# A minibinder against a bacterial core-binding domain protein

The target was a bacterial core-binding (CB) domain-containing protein.

Target sequence: MKEQFRIFLINAGYKETTPSGNPSTVYDYLKRIDKVCEWEHTTWENLASRIGQIVTMYDVGGPKEDLGKKSHSAVINALRRYQEFVRSR

Starting binder sequence: SLSFKEKVFKIIEFLEIILEMFKKFDKEWYKESKAKIKNLKKLAGGDKKVAFKELLKVVDGIELFYGNIEKGKVDDKKIDKIFAKIVKILKSM

The two are predicted to dock like this:
């Protein structure tokens, strides 16, 4: 699941490395999905089966909005990209 | 060929173009980023190692912010081309 999402993000135009060679957005989003799985005590596969509910929970107005907004909304943005990936399968 | 300082300022020109495109998404981040560039301009005439380290931090920070903008909300092709030019200059330093 994680490797397939990595490839999906690359094909969508997100970068793996910064201009200086450090990890960029692709790896940041993989890390954010890992973290959500940790918070929800679940797997990437189980998260995918519930992704719409999870996005709603972390989005504006949801019970975990504050977690979704972390690091300039990186968590909710990662979840929206994971939802797109799941829908594209 | 360009000096180290001239290369730093050339990259800054590209970064300022990008920052104007991103201002509408986060005005506080824009102000903070402009302040970092102002400091980088001051460092560019001093120790190369110090200036280069700060340059990389500023460039990476702006690229990471761009990663949080949904595709299609800005001119992604233009921004990608500008970053490619920045990378080319960085490799020459």
């Amino acid at each position: 699941m994680k490797e397939q999402f990595r490839i999906f993000l690359i094909n969508a135009g997100y970068k793996e490395t910064t201009p200086s060679g450090n990890p960029s957005t692709v790896y940041d989003y993989l890390k954010r999905i890992d973290k959500v799985c940790e918070w929800e005590h679940t797997t990437w596969e189980n998260l995918a089966s519930r992704i719409g509910q999870i996005v709603t929970m972390y989005d504006v107005g949801g019970p975990k909005e504050d977690l979704g907004k972390k690091s300039h909304s990186a968590v909710i943005n990662a979840l929206r990209r994971y939802q797109e990936f799941v829908r594209s399968r | 060929s360009l000096s180290f300082k001239e290369k730093v300022f050339k990259i800054i020109e590209f970064l300022e173009i990008i920052l104007e495109m991103f201002k509408k998404f986060d005005k506080e981040w824009y102000k903070e980023s402009k302040a970092k560039i102002k400091n980088l301009k001051k460092l560019a005439g001093g120790d190369k190692k110090v200036a280069f380290k700060e340059l990389l931090k500023v460039v990476d920070g702006i690229e990471l912010f761009y990663g949080n903008i949904e595709k299609g909300k800005v001119d992604d092709k233009k921004i990608d081309k500008i970053f490619a030019k920045i990378v080319k200059i960085l490799k020459s330093m």

All structures and outcomes described here were computed by a prediction model, not measured, and real binding may differ.

## The binder's second and third helices and the adjoining loop

The first round made Leu64Ile + Asn68His in the binder's third helix, and the predicted result was a setback. Leu64 had rested against target Thr18 and Ser24, whereas isoleucine reached only Thr18. His68 touched target Ala74 but lacked the hydrogen bond that the Asn68 backbone had made to target Asn77. Either loss could have mattered, and the starting design was retained.

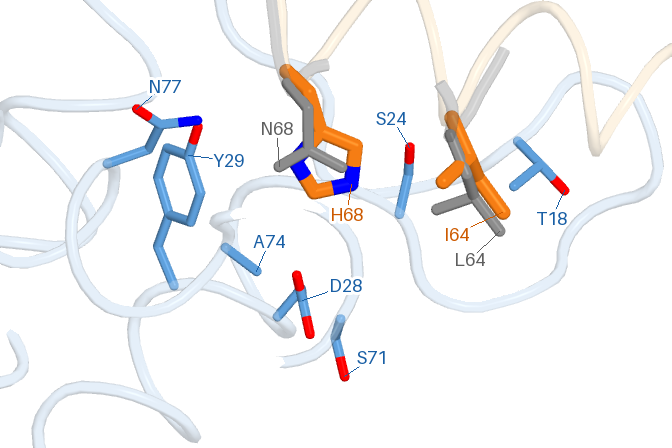
Leu64Ile + Asn68His near target Thr18, Ser24, Ala74 and Asn77, with old side chains in gray, new ones in orange and target residues in blue. Here and below, any dashes link polar atoms that lie close in one sampled model; the description keeps to bonds found in a majority of the models.

Relative to the starting design, Trp29Leu, in the second helix, seemed to favor complex formation in the model. Tryptophan had only grazed target His72, while leucine settled against it, as did binder Glu28. The smaller side chain may have allowed a closer approach, although binder Phe83 lost contact with target Pro19. This became the best design so far.

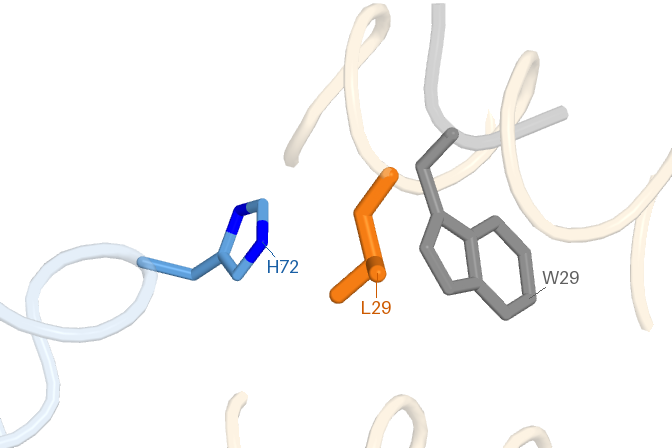
Trp29Leu beside target His72.

Given Tyr66His, in the third helix, the next variant was expected to surpass the best design so far in binding, and the mutation was kept. Neither residue touched the target steadily, so the effect was presumably indirect. In the fourth helix, Phe83 returned to target Pro19, and Asp80 formed a salt bridge with target Lys15.

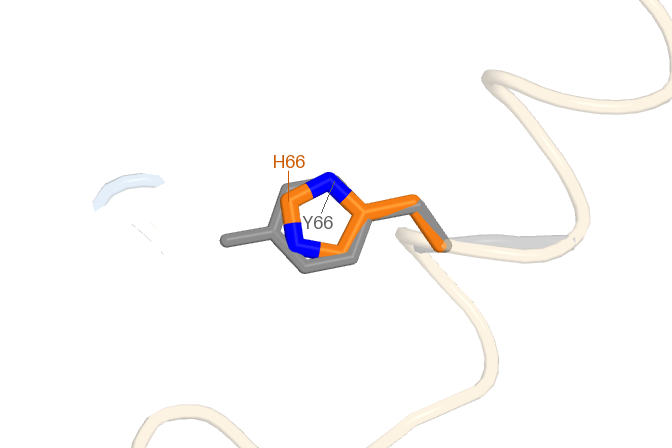
Tyr66His, with no target residue close enough to be drawn.

Lys71Pro, in the loop after the third helix, amounted to a predicted downgrade and was set aside. Lysine had lain against target Gly13 and Tyr14 and hydrogen-bonded to the Gly13 backbone. Proline, which has no donor to offer, kept only the Tyr14 contact here. Losing hold of Gly13 may have been the cost.

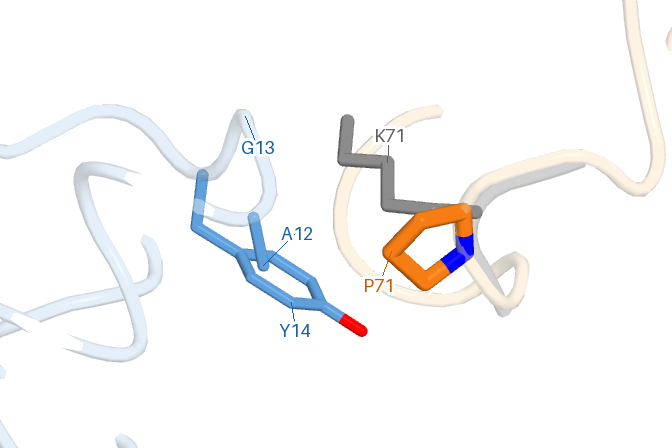
Lys71Pro near target Ala12, Gly13 and Tyr14.

## The fourth helix opposite target Pro19

For Phe83Ala, computed affinity was lower than for the best design so far. The phenylalanine had covered target Pro19, a favorable pairing of an aromatic face with a proline ring, and alanine was too short to do so. Binder Glu70 also lost its salt bridge to target Arg81. Phenylalanine stayed.

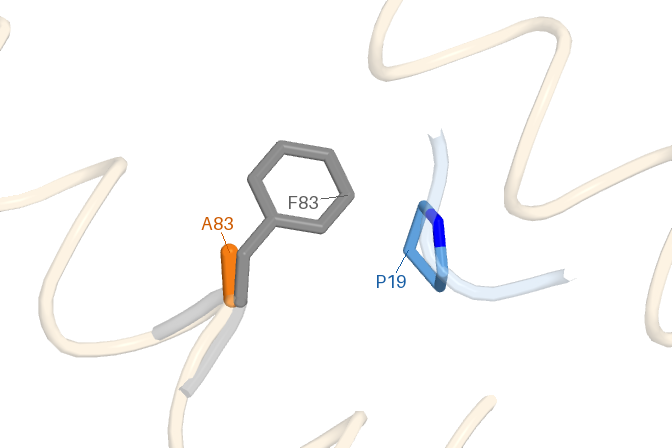
Phe83Ala opposite target Pro19.

Phe83Trp came out as a neutral change in the prediction and was not adopted. Tryptophan lay against target Pro19 as phenylalanine had. Read alongside the alanine result, this suggested that the position needed enough surface to reach the proline, with no reward for more.

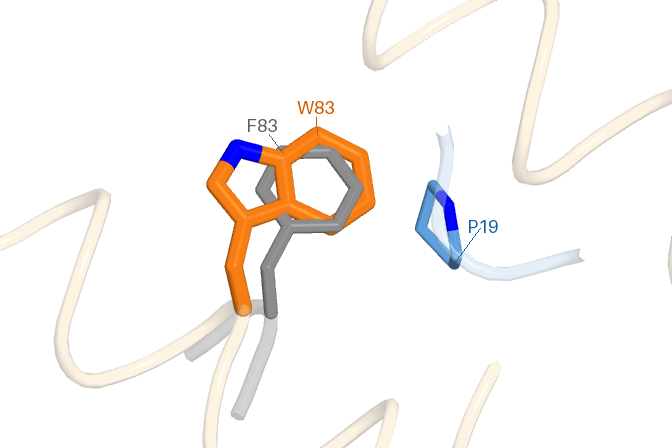
Phe83Trp opposite target Pro19.

## The end of the third helix and the surroundings of target His72

Relative to the best design so far, Phe22Leu + Lys71Pro appeared to favor the modelled complex, and both mutations were carried forward. Position 22, in the first helix, had no steady target contact before or after. This time Pro71 touched both Gly13 and Tyr14 of the target. Binder Asn68 gained hydrogen bonds to target Tyr29 and the His72 backbone, along with contact with Ala74, while binder Gly67 gave up its bond to Tyr29.

Since Lys71Pro alone had been a setback, Leu22 may have altered how the binder's helices presented this region. Phe22Leu was never tried alone, however, so whether the proline contributed remained open.

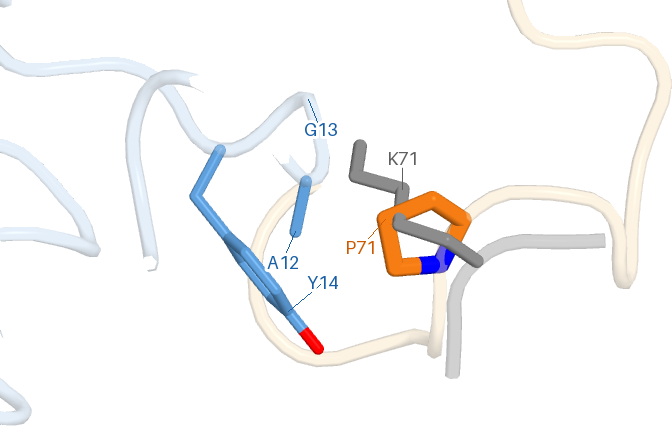
Lys71Pro, from the Phe22Leu + Lys71Pro variant, near target Ala12, Gly13 and Tyr14.

With Leu29Asp, the binder was expected to roughly equal the best design so far, which kept its leucine. Aspartate still sat against target His72, and binder Glu32 gained a hydrogen bond to that histidine. Both leucine and aspartate are smaller than the original tryptophan, so size seemed to matter more here than hydrophobicity.

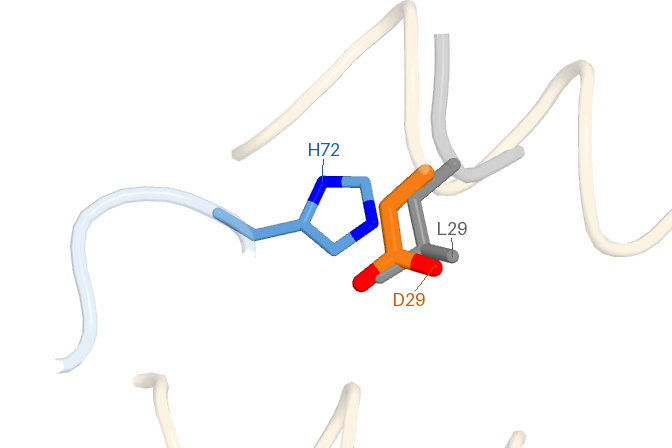
Leu29Asp beside target His72.

Asn68Leu was a predicted downgrade to binding and was dropped. Asparagine had hydrogen-bonded to target Tyr29, Asn77 and the His72 backbone while resting on Ala74. Leucine is similar in size but has no polar side-chain atoms, and it merely brushed these residues. The site appeared to need the amide's ability to donate and accept hydrogen bonds.

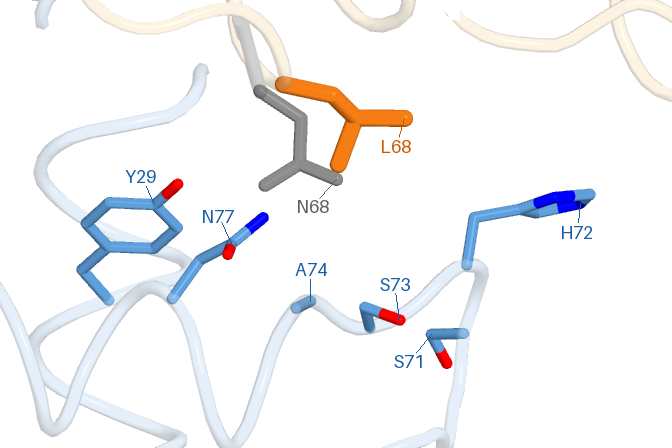
Asn68Leu among target Tyr29, Ser71, His72, Ala74 and Asn77.

The Asn68Gly variant also had lower computed affinity than the best design so far and was discarded. Without a side chain, the hydrogen-bond network disappeared, leaving only faint contact with target Thr25, Tyr29 and Asn77. That leucine and glycine both fell short pointed to the missing amide more than to crowding.

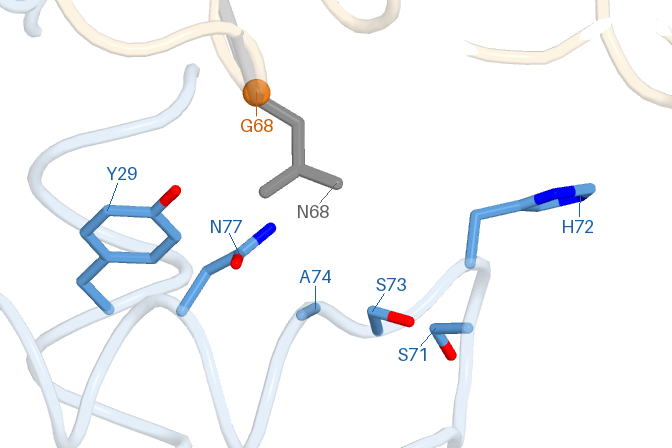
Asn68Gly among target Tyr29, Ser71, His72, Ala74 and Asn77.

## Around target Gly13 to Ser24, and the edge of the second helix

Glu63His, in the third helix, was a neutral change by prediction, and glutamate stayed. Histidine preserved both the contact with target Pro19 and the hydrogen bond to Ser24, and it also reached target Lys15 and Thr18. The negative charge thus seemed dispensable when another polar group could serve Ser24, and the extra contacts brought no evident gain.

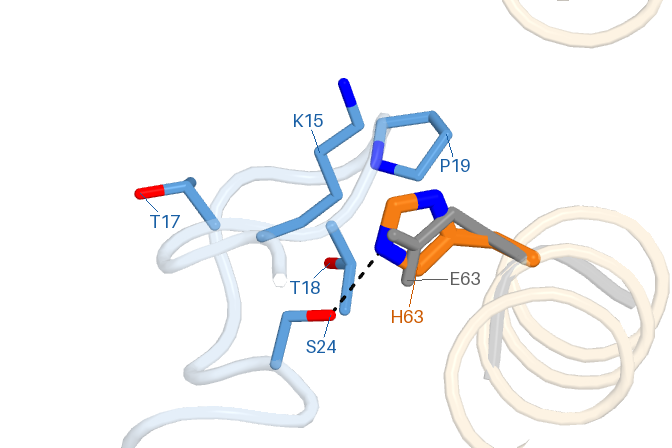
Glu63His near target Lys15, Thr18, Pro19 and Ser24.

Compared with the best design so far, Pro71Met seemed to leave the modelled association unaffected, so proline remained. Methionine lay against target Gly13 and Tyr14 and added a hydrogen bond from its backbone to Tyr14. Proline's rigid ring was apparently not essential, as a flexible side chain could cover the same patch.

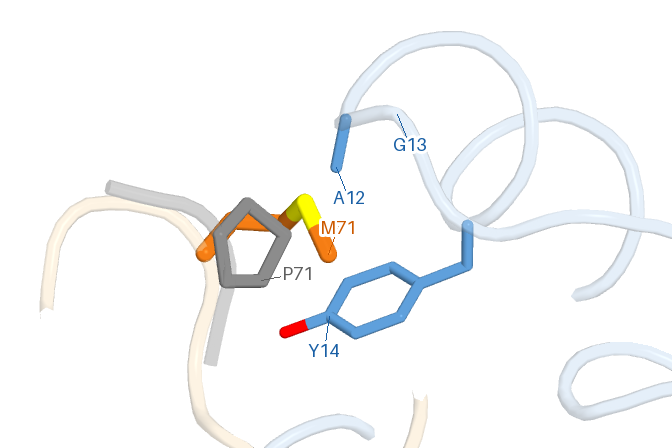
Pro71Met near target Ala12, Gly13 and Tyr14.

Given Ala35Lys, in the second helix, the variant was expected to bind about as well as the best design so far, and it was not taken up. Neither residue made steady contact with the target, which probably explained why the added length and positive charge counted for little.

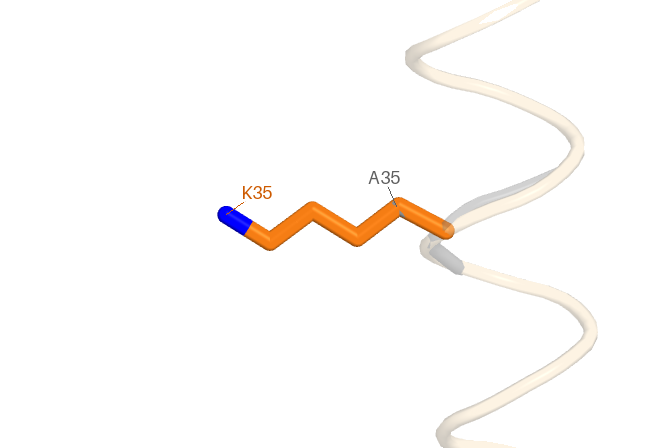
Ala35Lys, with no target residue close enough to be drawn.

Glu32Asp, in the same helix, also read as neutral for predicted binding, and glutamate was retained. It had only skimmed target His72, and the shorter aspartate had no lasting contact at all. Such a marginal interaction seemed to contribute little.

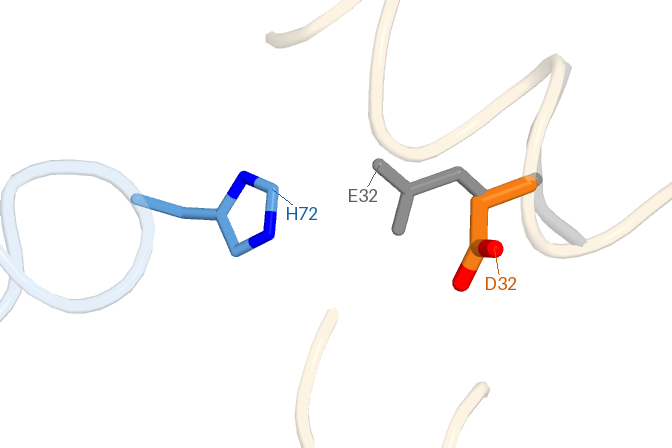
Glu32Asp near target His72.

## The third and fourth helices around target Thr18 to Ser24

For Val87Tyr, in the fourth helix, predicted affinity fell below that of the best design so far, and valine stayed. Valine had fitted against target Pro19, whereas the much larger tyrosine hardly met it. An aromatic ring suited nearby position 83, but here it probably could not turn into the space that a compact side chain had filled.

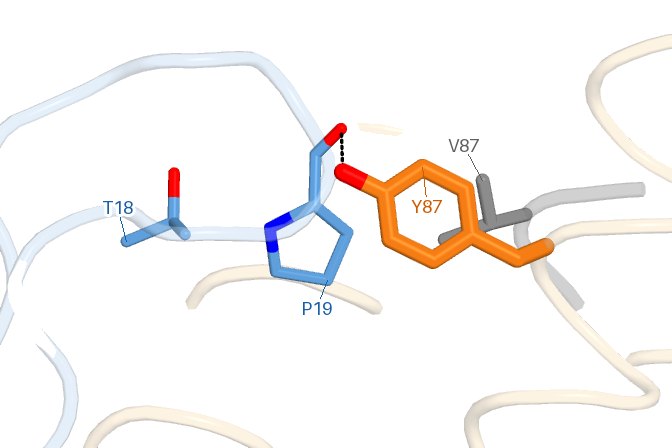
Val87Tyr near target Thr18 and Pro19.

Phe83Val was a computed setback and was not kept. Valine made only glancing contact with target Pro19, and a new hydrogen bond from the binder's Gly67 backbone to target Thr25 did not make up the difference. With alanine and valine falling short and tryptophan holding level, hydrophobicity without reach seemed insufficient.

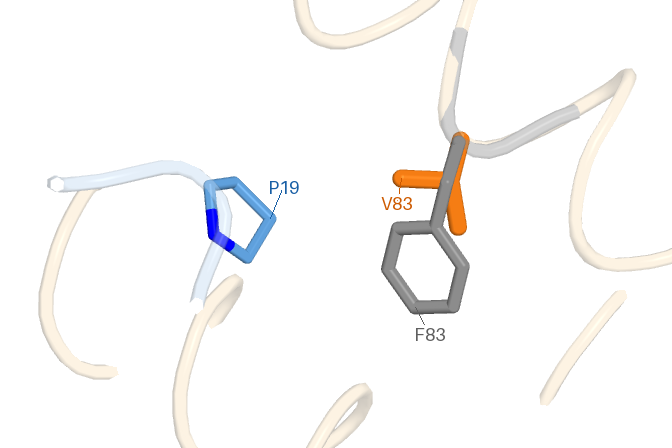
Phe83Val opposite target Pro19.

Relative to the best design so far, Asp60Asn, in the third helix, seemed to strongly disfavor complex formation in the model and was rejected. Aspartate had hydrogen-bonded to target Thr18, Ser20 and Asn22, as well as the Ser20 backbone. Asparagine kept these bonds except the one to Asn22. Elsewhere, binder Leu64 lost contact with target Thr18, and the salt bridge from binder Glu70 to target Arg81 broke.

A carboxylate accepts hydrogen bonds at both oxygens, whereas an amide replaces one with a donor and carries no charge. That small difference plausibly mattered in a target loop rich in donors.

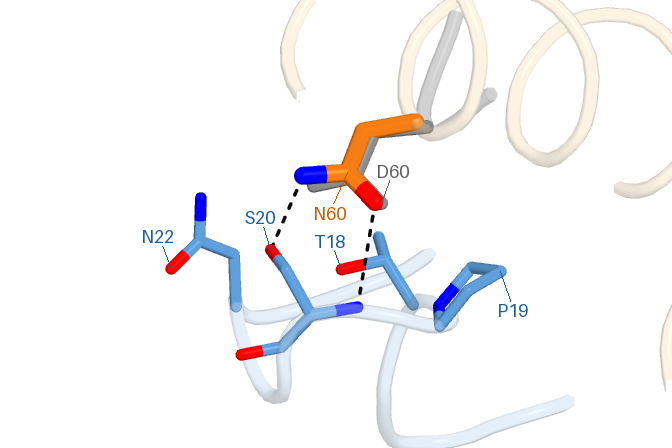
Asp60Asn among target Thr18, Pro19, Ser20 and Asn22.

Given Glu63Arg + Leu90Phe, the variant was expected to fall far short of the best design so far in binding, and neither mutation was kept. Arg63 still touched target Pro19, but it lost the hydrogen bond to Ser24 that both glutamate and histidine had made, and it brought a positive charge against target Lys15. Position 90, in the fourth helix, only grazed Pro19 with either side chain. Arginine offered the more visible explanation, but the larger phenylalanine might have disturbed the binder's own packing, and the two effects could not be separated.

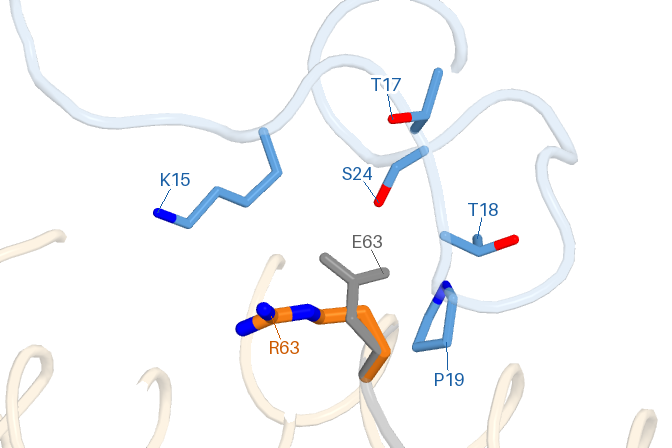
Glu63Arg, from the Glu63Arg + Leu90Phe variant, near target Lys15, Thr18, Pro19 and Ser24.

## The complex as a whole

The best design overall carried Phe22Leu + Trp29Leu + Tyr66His + Lys71Pro. It was predicted to bind far better than the starting design, and its interface was modelled with confidence.

Final binder sequence: SLSFKEKVFKIIEFLEIILEMLKKFDKELYKESKAKIKNLKKLAGGDKKVAFKELLKVVDGIELFHGNIEPGKVDDKKIDKIFAKIVKILKSM

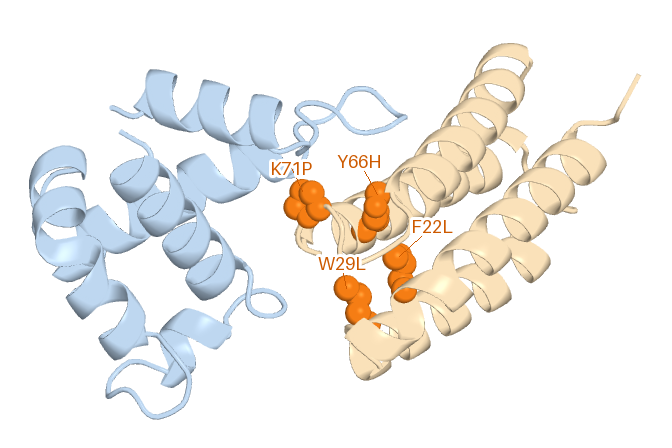
The whole final complex, with the target in pale blue, the binder in pale orange and the side chains that differ from the start as orange spheres.

The predictions favored a binder with two polar anchors: a carboxylate at position 60 for target Thr18, Ser20 and Asn22, and an amide at 68 for target Tyr29, Asn77 and the His72 backbone. Around target Pro19, they favored a large aromatic residue at binder position 83, a compact valine at 87, and glutamate or histidine at 63, where either could also bond to target Ser24. Binder Leu56, Val59 and Leu64 lined the same target loop, while Asp80 and Glu70 paired with target Lys15 and Arg81, though none of these was varied alone.

The edges were more tolerant. Leucine or aspartate at binder position 29 suited target His72, and proline or methionine at 71 suited target Gly13 and Tyr14 once Leu22 was present. Leu22 and His66, both away from the target, were also part of the favored design.

The predictions argued against replacing Asp60 even with asparagine, removing the amide at 68, shrinking 83, or placing a bulky ring at 29 or 87. The pairs Leu64Ile + Asn68His and, above all, Glu63Arg + Leu90Phe were also disfavored.